# Side-chain replacements in a minibinder against ketosteroid isomerase

The site on this bacterial ketosteroid isomerase posed a problem of mixed chemistry. Its largely helical surface placed nonpolar side chains beside glutamates, an arginine and a lysine, so a binder had to cover greasy patches while accommodating charges of both signs. Structures and binding outcomes all came from predictions of the interface, and none was measured.

Target sequence: MTDATDVVRAHYGRMASGDVPGALATLSPDVEWVEAAGFPYAGTYHGPEAVVENVFARIGAEWDGFKVVPDVIVGDGDVVAALGWYSGTYKATGKAFEARYVHWFTVTGGRISRFEQVTDTSVIAAALS

Starting binder, 81 residues: MRFSGFMLNLAKYFIYYWPESKSVPSLLRRLRRMIGRLPEEERIEFLEELIKVVKEQPNLKYKEEVLEFLENYKKEVEESQ

Modelled complex:
Amino acid sequence: MTDATDVVRAHYGRMASGDVPGALATLSPDVEWVEAAGFPYAGTYHGPEAVVENVFARIGAEWDGFKVVPDVIVGDGDVVAALGWYSGTYKATGKAFEARYVHWFTVTGGRISRFEQVTDTSVIAAALS
Amino acid sequence: MRFSGFMLNLAKYFIYYWPESKSVPSLLRRLRRMIGRLPEEERIEFLEELIKVVKEQPNLKYKEEVLEFLENYKKEVEESQ
């Protein structure tokens, strides 16, 4: 059994390196992925396909240089909290942002079974217009 | 006008890992939606690169269907610009 923080670190590393199949392999087939109310992609998405279509593809298309950079990762059993920074430039406005985030993960059977985002949604909203 | 390599990798994910329980038309609709999210000026270059990558993949289950769709969609984008 892989440590929960190892799963989360692998997810971040694979996303950062552009290894999409490897990053998605860290997600449970029934993952519940919660984007914060007030984030442009707010909602609850079920399964890796929905996460790609509704979150990752929109970020990839609409932002220049969007980065998700964790700097503190702590775990307790199956739960992992990661502090980090979002940054990027919204293509339509040319406005950049930086926002602190907390990602809350649950890892079940060696895969991420739940993701929840907490972030400064007012900062990212200001870049949109 | 360089599209994100991440977007290319997302499109490849759908193409390479489309489950047998889902139809080919549903794959093509998702590809159209995904590519349509790109700024209009990025679409032709993205389609050209994706076509190249798909042609180079030797064991792609829906290769002919995907290539036909991508080539036709590229023509559509070219005609609208």

The binder's first helix lay across the nonpolar patch, its second ran beside target Glu53, Ala57 and Arg58, and its third began near target Lys91. Every replacement was made in the binder's running best, initially the starting design.

## Mutant 1: tyrosine 13 to tryptophan

Tyrosine 13 to tryptophan presumably made the binder far inferior to the running best at binding the target. In the first helix, Tyr13 had rested against target Val20, Pro21 and Leu24, whereas the mutant could not be placed reliably. The larger ring may have been hard to accommodate in this version of the binder.

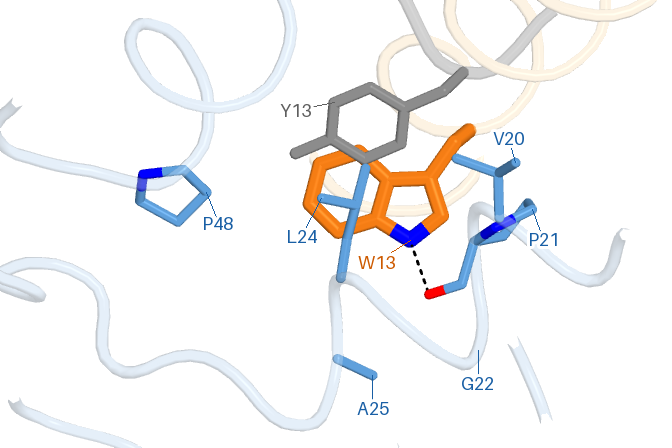
Tyrosine 13 (gray) to tryptophan (orange), with target residues in blue, including Val20, Pro21 and Leu24. Only one of the repeated predictions is pictured each time, with dashes for its possible hydrogen bonds; the discussion ignores those that don't recur across predictions.

## Mutant 2: tyrosine 13 to phenylalanine

Tyrosine 13 to phenylalanine was predicted to be an affinity-reducing change. The ring still met target Val20 and Leu24 but lost Pro21, suggesting that the hydroxyl had helped it reach across the patch.

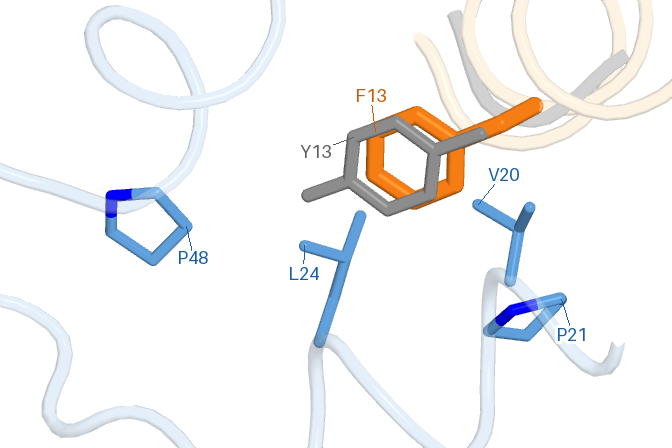
Tyrosine 13 to phenylalanine, with target Val20, Pro21, Leu24 and Pro48.

## Mutant 3: arginine 37 to glutamate

Arginine 37 to glutamate was flagged for a possible large loss of affinity. Arg37, in the second helix, had touched target Ala57 and Arg58, bringing two positive charges close together. Glutamate might have turned that repulsion into attraction, yet no dependable complex emerged, and the contacts did not explain why.

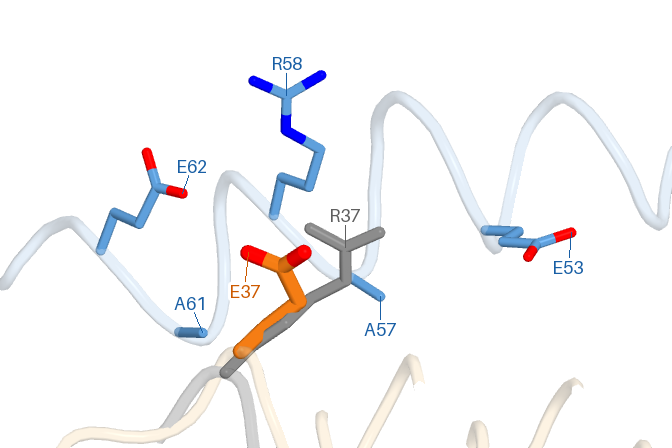
Arginine 37 to glutamate, with target Ala57, Arg58 and Glu62.

## Mutant 4: tyrosine 13 to methionine

Relative to the running best, tyrosine 13 to methionine greatly reduced predicted binding. The binder's position became uncertain. A flexible chain was perhaps a poor substitute for a flat ring against target Val20, Pro21 and Leu24.

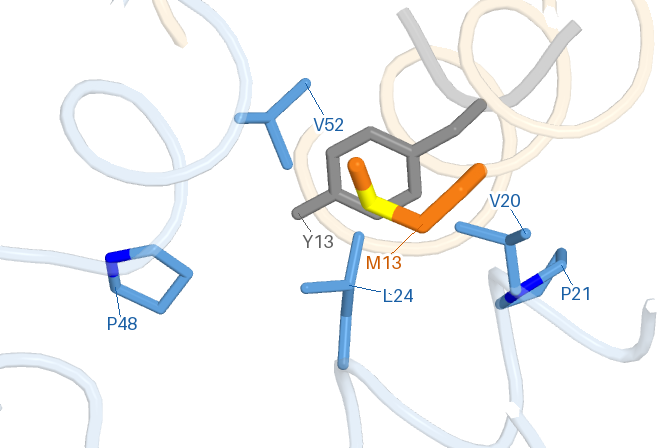
Tyrosine 13 to methionine, with target Val20, Pro21 and Leu24.

## Mutant 5: phenylalanine 6 to methionine, arginine 37 to glutamate

On this prediction, phenylalanine 6 to methionine with arginine 37 to glutamate would make binding much weaker. Phe6, in the first helix, had nestled against target Met15, Val20 and Phe56, and the mutant had no trustworthy placement. Since Glu37 alone had done likewise, the methionine's effect remained unknown.

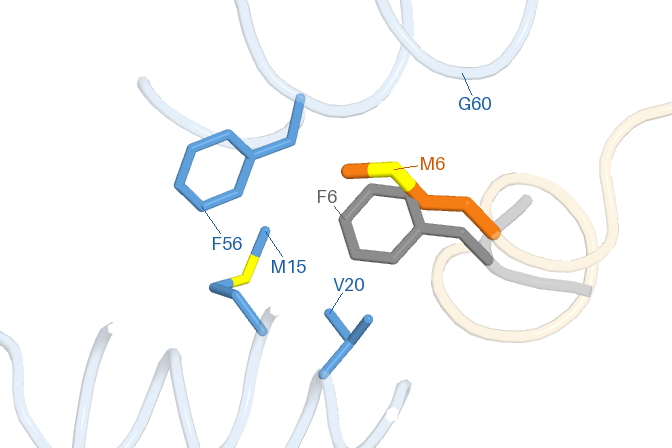
Phenylalanine 6 to methionine, with target Met15, Val20, Phe56 and Gly60.

## Mutant 6: arginine 37 to histidine

Arginine 37 to histidine presumably left the binder far inferior to the running best in affinity. Mostly neutral histidine should have eased the repulsion from target Arg58, but the complex could not be modelled with confidence. The shorter side chain may have sacrificed a contact with target Ala57 that this design needed.

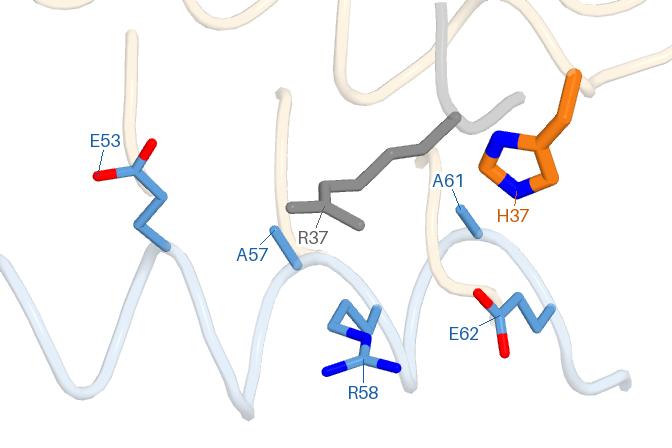
Arginine 37 to histidine, laid onto the earlier design's pose, with target Ala57 and Arg58.

## Mutant 7: leucine 10 to lysine, arginine 37 to glutamate

Leucine 10 to lysine with arginine 37 to glutamate was computed to be strongly affinity-reducing. Leu10, in the first helix, had sat among target Val20, Val52, Phe56 and Ala57, and no clear binding geometry survived. Burying a charge there would usually be costly, but the accompanying Glu37 prevented a separate verdict on lysine.

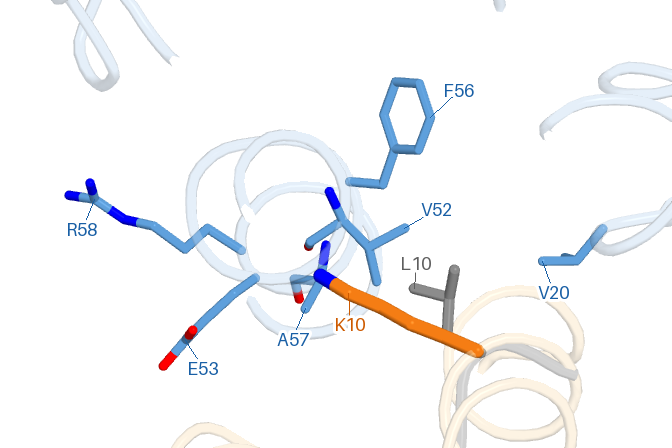
Leucine 10 to lysine, laid onto the earlier design's pose, with target Val20, Val52, Phe56 and Ala57.

## Mutant 8: glutamate 42 to alanine

Glutamate 42 to alanine raised a flag for a possible large affinity loss. Glu42, in the third helix, had formed a salt bridge with Lys91 in a target loop. Alanine could not supply it, and the binder's placement became unreliable, suggesting that the pair anchored this edge.

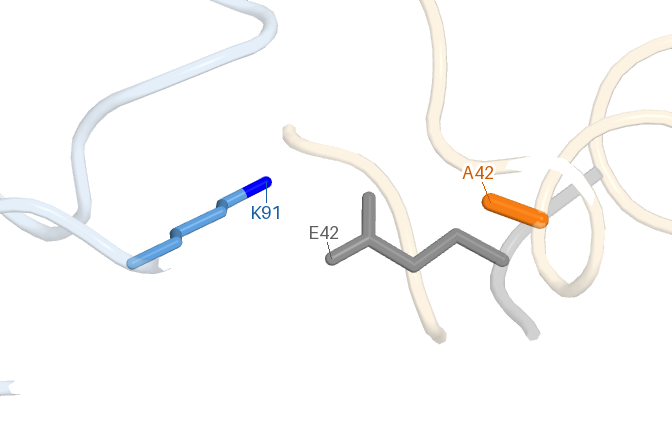
Glutamate 42 to alanine, with target Lys91.

## Mutant 9: tyrosine 17 to alanine

What tyrosine 17 to alanine did to predicted binding was essentially nothing. Tyr17, late in the first helix, had touched only target Pro21, and alanine made no persistent contact. That peripheral interaction apparently contributed little. The running best kept its tyrosine.

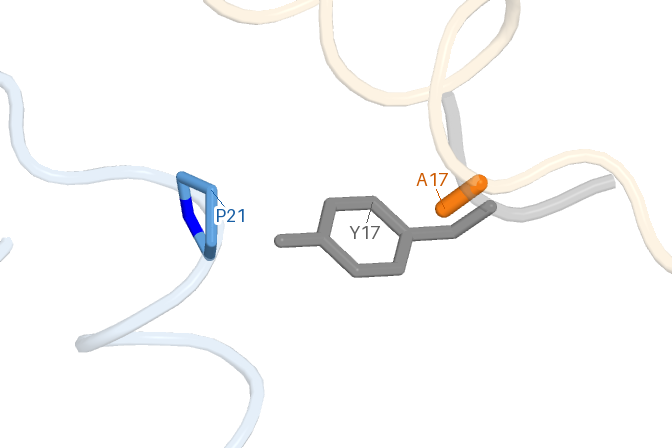
Tyrosine 17 to alanine, with target Pro21.

## Mutant 10: glutamate 42 to aspartate

By this prediction, glutamate 42 to aspartate would weaken binding greatly. Aspartate preserved the charge but was one methylene shorter, and no credible complex resulted. Taken with the alanine mutant, this suggested that pairing with target Lys91 required reach as well as charge.

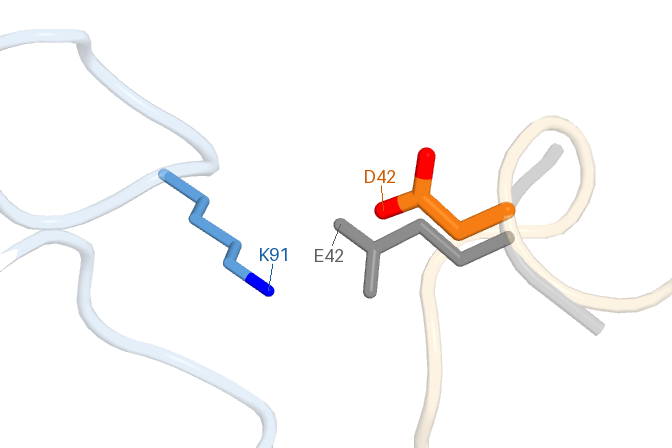
Glutamate 42 to aspartate, with target Lys91.

## Mutant 11: asparagine 9 to glutamate, leucine 38 to isoleucine

For binding the target, asparagine 9 to glutamate with leucine 38 to isoleucine presumably made the binder far inferior to the running best. Asn9, in the first helix, had hydrogen-bonded to the backbone of target Gly18 and touched Val20. Leu38, in a binder loop, had leaned on target Ala61. The mutant's position was unresolved, and the new charge and altered branching could not be assessed separately.

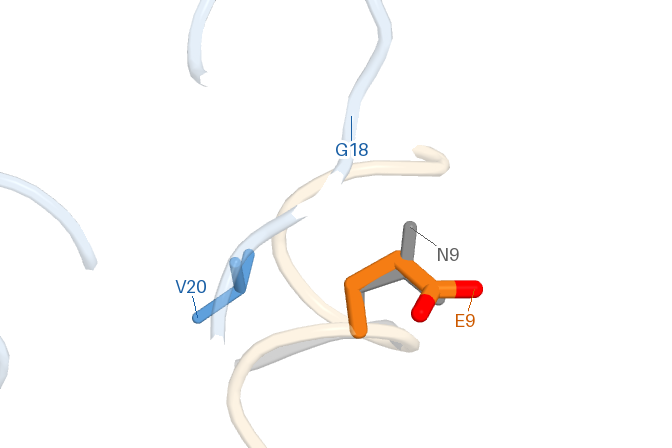
Asparagine 9 to glutamate, laid onto the earlier design's pose, with target Gly18 and Val20.

## Mutant 12: phenylalanine 14 to isoleucine, arginine 37 to histidine

In the modelled complex, phenylalanine 14 to isoleucine with arginine 37 to histidine was affinity-reducing. Phe14, in the first helix, had lain against target Glu49 and Val52. The mutant docked differently, with Ile14 on target Val102, Trp104 and Val118, and His37 hydrogen-bonded to target Asp76. These contacts said little about fit at the original site.

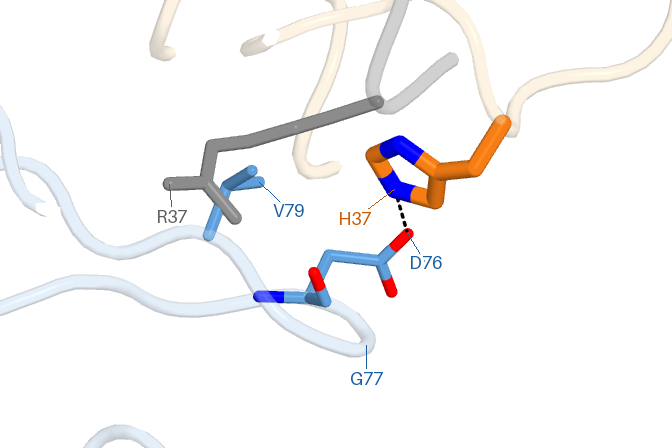
Arginine 37 to histidine, with the old binder laid onto the new pose beside target Asp76, Gly77 and Val79.

## Mutant 13: asparagine 9 to tyrosine

The flag on asparagine 9 to tyrosine was a possible large drop in affinity. The model no longer located the binder with any certainty. The bulky ring may have crowded target Gly18 and Val20, where the small amide had fitted.

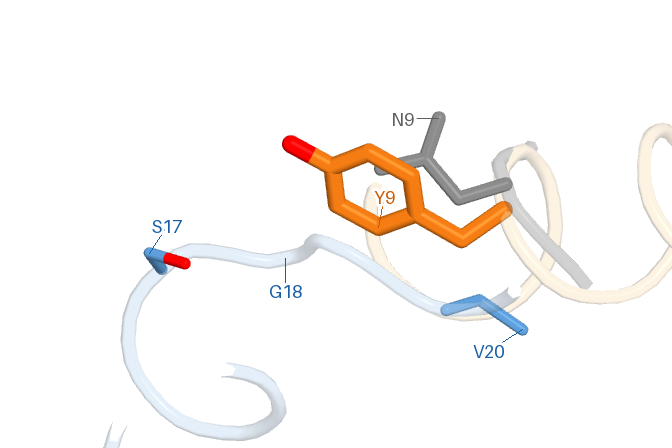
Asparagine 9 to tyrosine, laid onto the earlier design's pose, with target Ser17, Gly18 and Val20.

## Mutant 14: methionine 7 to phenylalanine, asparagine 9 to alanine

Relative to the running best, methionine 7 to phenylalanine with asparagine 9 to alanine improved predicted binding. Phe7, in the first helix, covered target Ala57, Gly60 and Ala61 as methionine had, and those small residues plausibly offered a flat seat for a ring. Ala9, a good helix former, kept the contact with target Val20 but gave up the hydrogen bond to Gly18. Neither replacement could be credited alone, and both were carried forward.

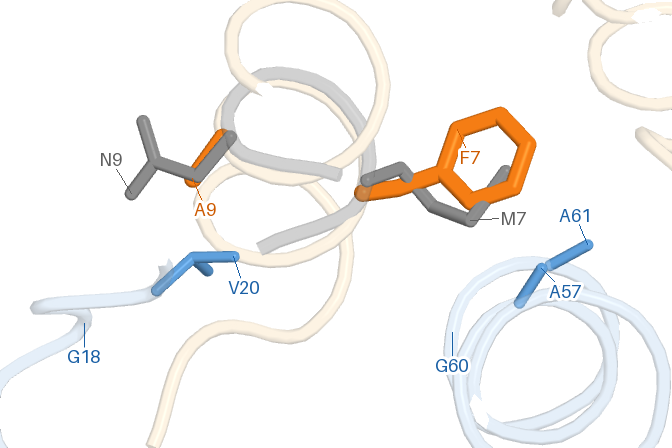
Methionine 7 to phenylalanine and asparagine 9 to alanine, with target Gly18, Val20, Ala57, Gly60 and Ala61.

## Mutant 15: arginine 37 to histidine

On this prediction, arginine 37 to histidine would make binding much stronger. His37 stayed against target Arg58 without the like-charge pairing. Binder Arg33 gained packing against target Glu53, while binder Arg30 lost its packing against target Glu49.

The same replacement had fared badly in the starting design. With Phe7 and Ala9 present, however, Arg37 had already ceased to touch target Ala57, so histidine may have relieved the repulsion at little cost. His37 joined the running best.

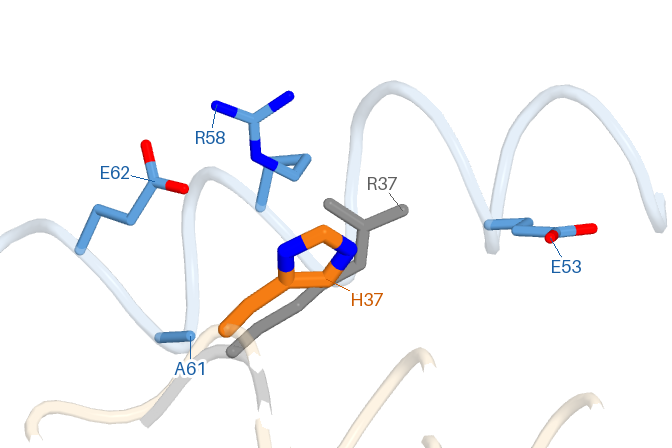
Arginine 37 to histidine, with target Glu53, Arg58, Ala61 and Glu62.

## Mutant 16: arginine 33 to glutamine, leucine 38 to threonine

Arginine 33 to glutamine with leucine 38 to threonine presumably produced a binder far inferior in affinity to the running best. Arg33, in the second helix, had formed a salt bridge with target Glu53, and Leu38 had covered target Ala61. The mutant lacked a reliable arrangement on the target, which could have reflected the lost charge, the smaller and more polar loop residue, or both.

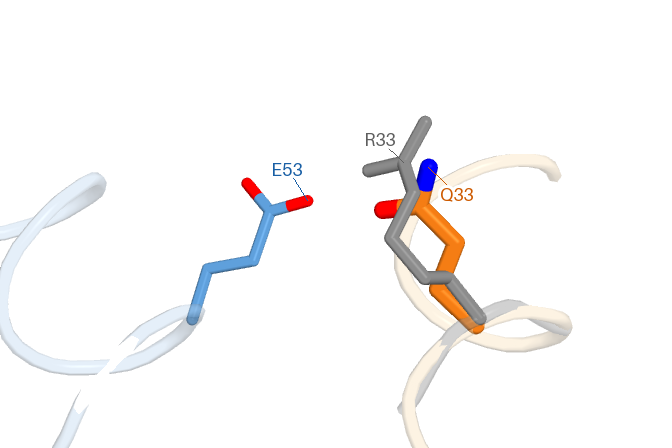
Arginine 33 to glutamine, laid onto the earlier design's pose, with target Glu53.

## Mutant 17: tyrosine 13 to tryptophan

Tyrosine 13 to tryptophan was predicted to be an affinity-enhancing change. Trp13 retained target Pro21 and Leu24 and added Pro48, Glu49 and Val52, while both it and binder Leu10 relinquished target Val20. The broad indole probably helped by spanning two target helices. Its opposite result in the starting design suggested that it depended on the intervening replacements, although the contacts did not show how. Trp13 was retained.

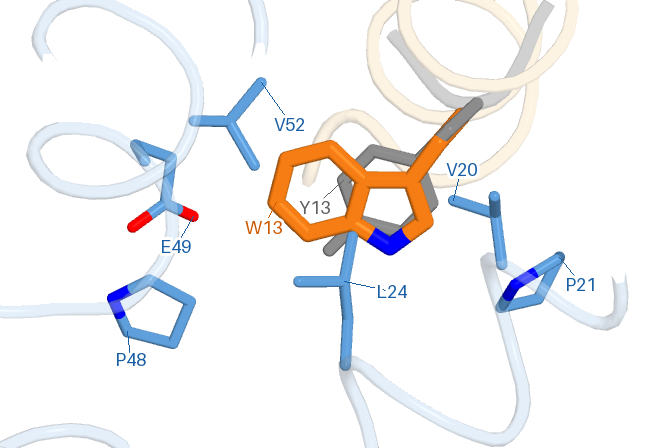
Tyrosine 13 to tryptophan, with target Val20, Pro21, Leu24, Pro48, Glu49 and Val52.

## The final design and the target's preferences

Mutant 17 was the best design overall. It carried Phe7, Ala9, Trp13 and His37, had a confidently modelled interface, and was predicted to bind far better than the starting design.

Final binder: MRFSGFFLALAKWFIYYWPESKSVPSLLRRLRRMIGHLPEEERIEFLEELIKVVKEQPNLKYKEEVLEFLENYKKEVEESQ

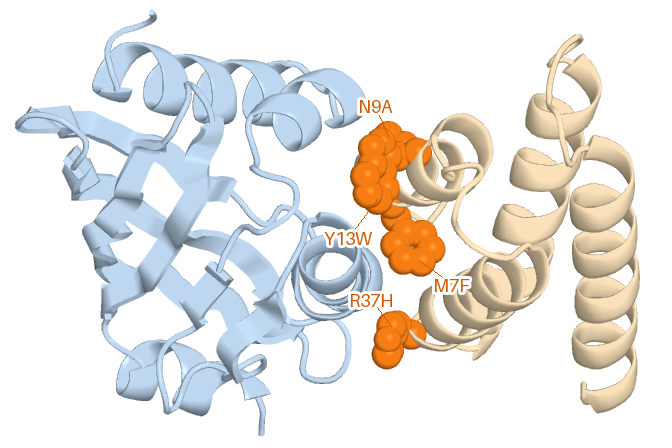
The whole final complex, with the target pale blue, the binder pale orange and side chains that differ from the start as orange spheres.

The predictions favored a nonpolar, largely aromatic face on the binder's first helix. Phe6 covered target Met15, Val20, Phe56 and Gly60, while Leu10 and Phe14 met target Val52, although none of the three was replaced alone. Phe7 over the flat patch around target Gly60 was favored together with a small Ala9. Position 13 preferred tyrosine to phenylalanine or methionine in the starting design, and tryptophan once positions 7, 9 and 37 had changed. The ring at position 17 appeared dispensable.

Around this core, the preferred models matched the target's charges. Binder Lys22 paired with target Glu49, binder Arg30 and Arg33 with target Glu53, and binder Glu42 with target Lys91. Facing target Arg58, histidine was favored at position 37, but only after Phe7 and Ala9 were in place.

The predictions argued against shortening or neutralizing Glu42, placing a bulky ring at position 9, and replacing Arg33 and Leu38 together with smaller, neutral polar residues. They also disfavored glutamate at position 37, though it was tested only in the starting background, and the reversals at positions 13 and 37 showed how much that background could matter.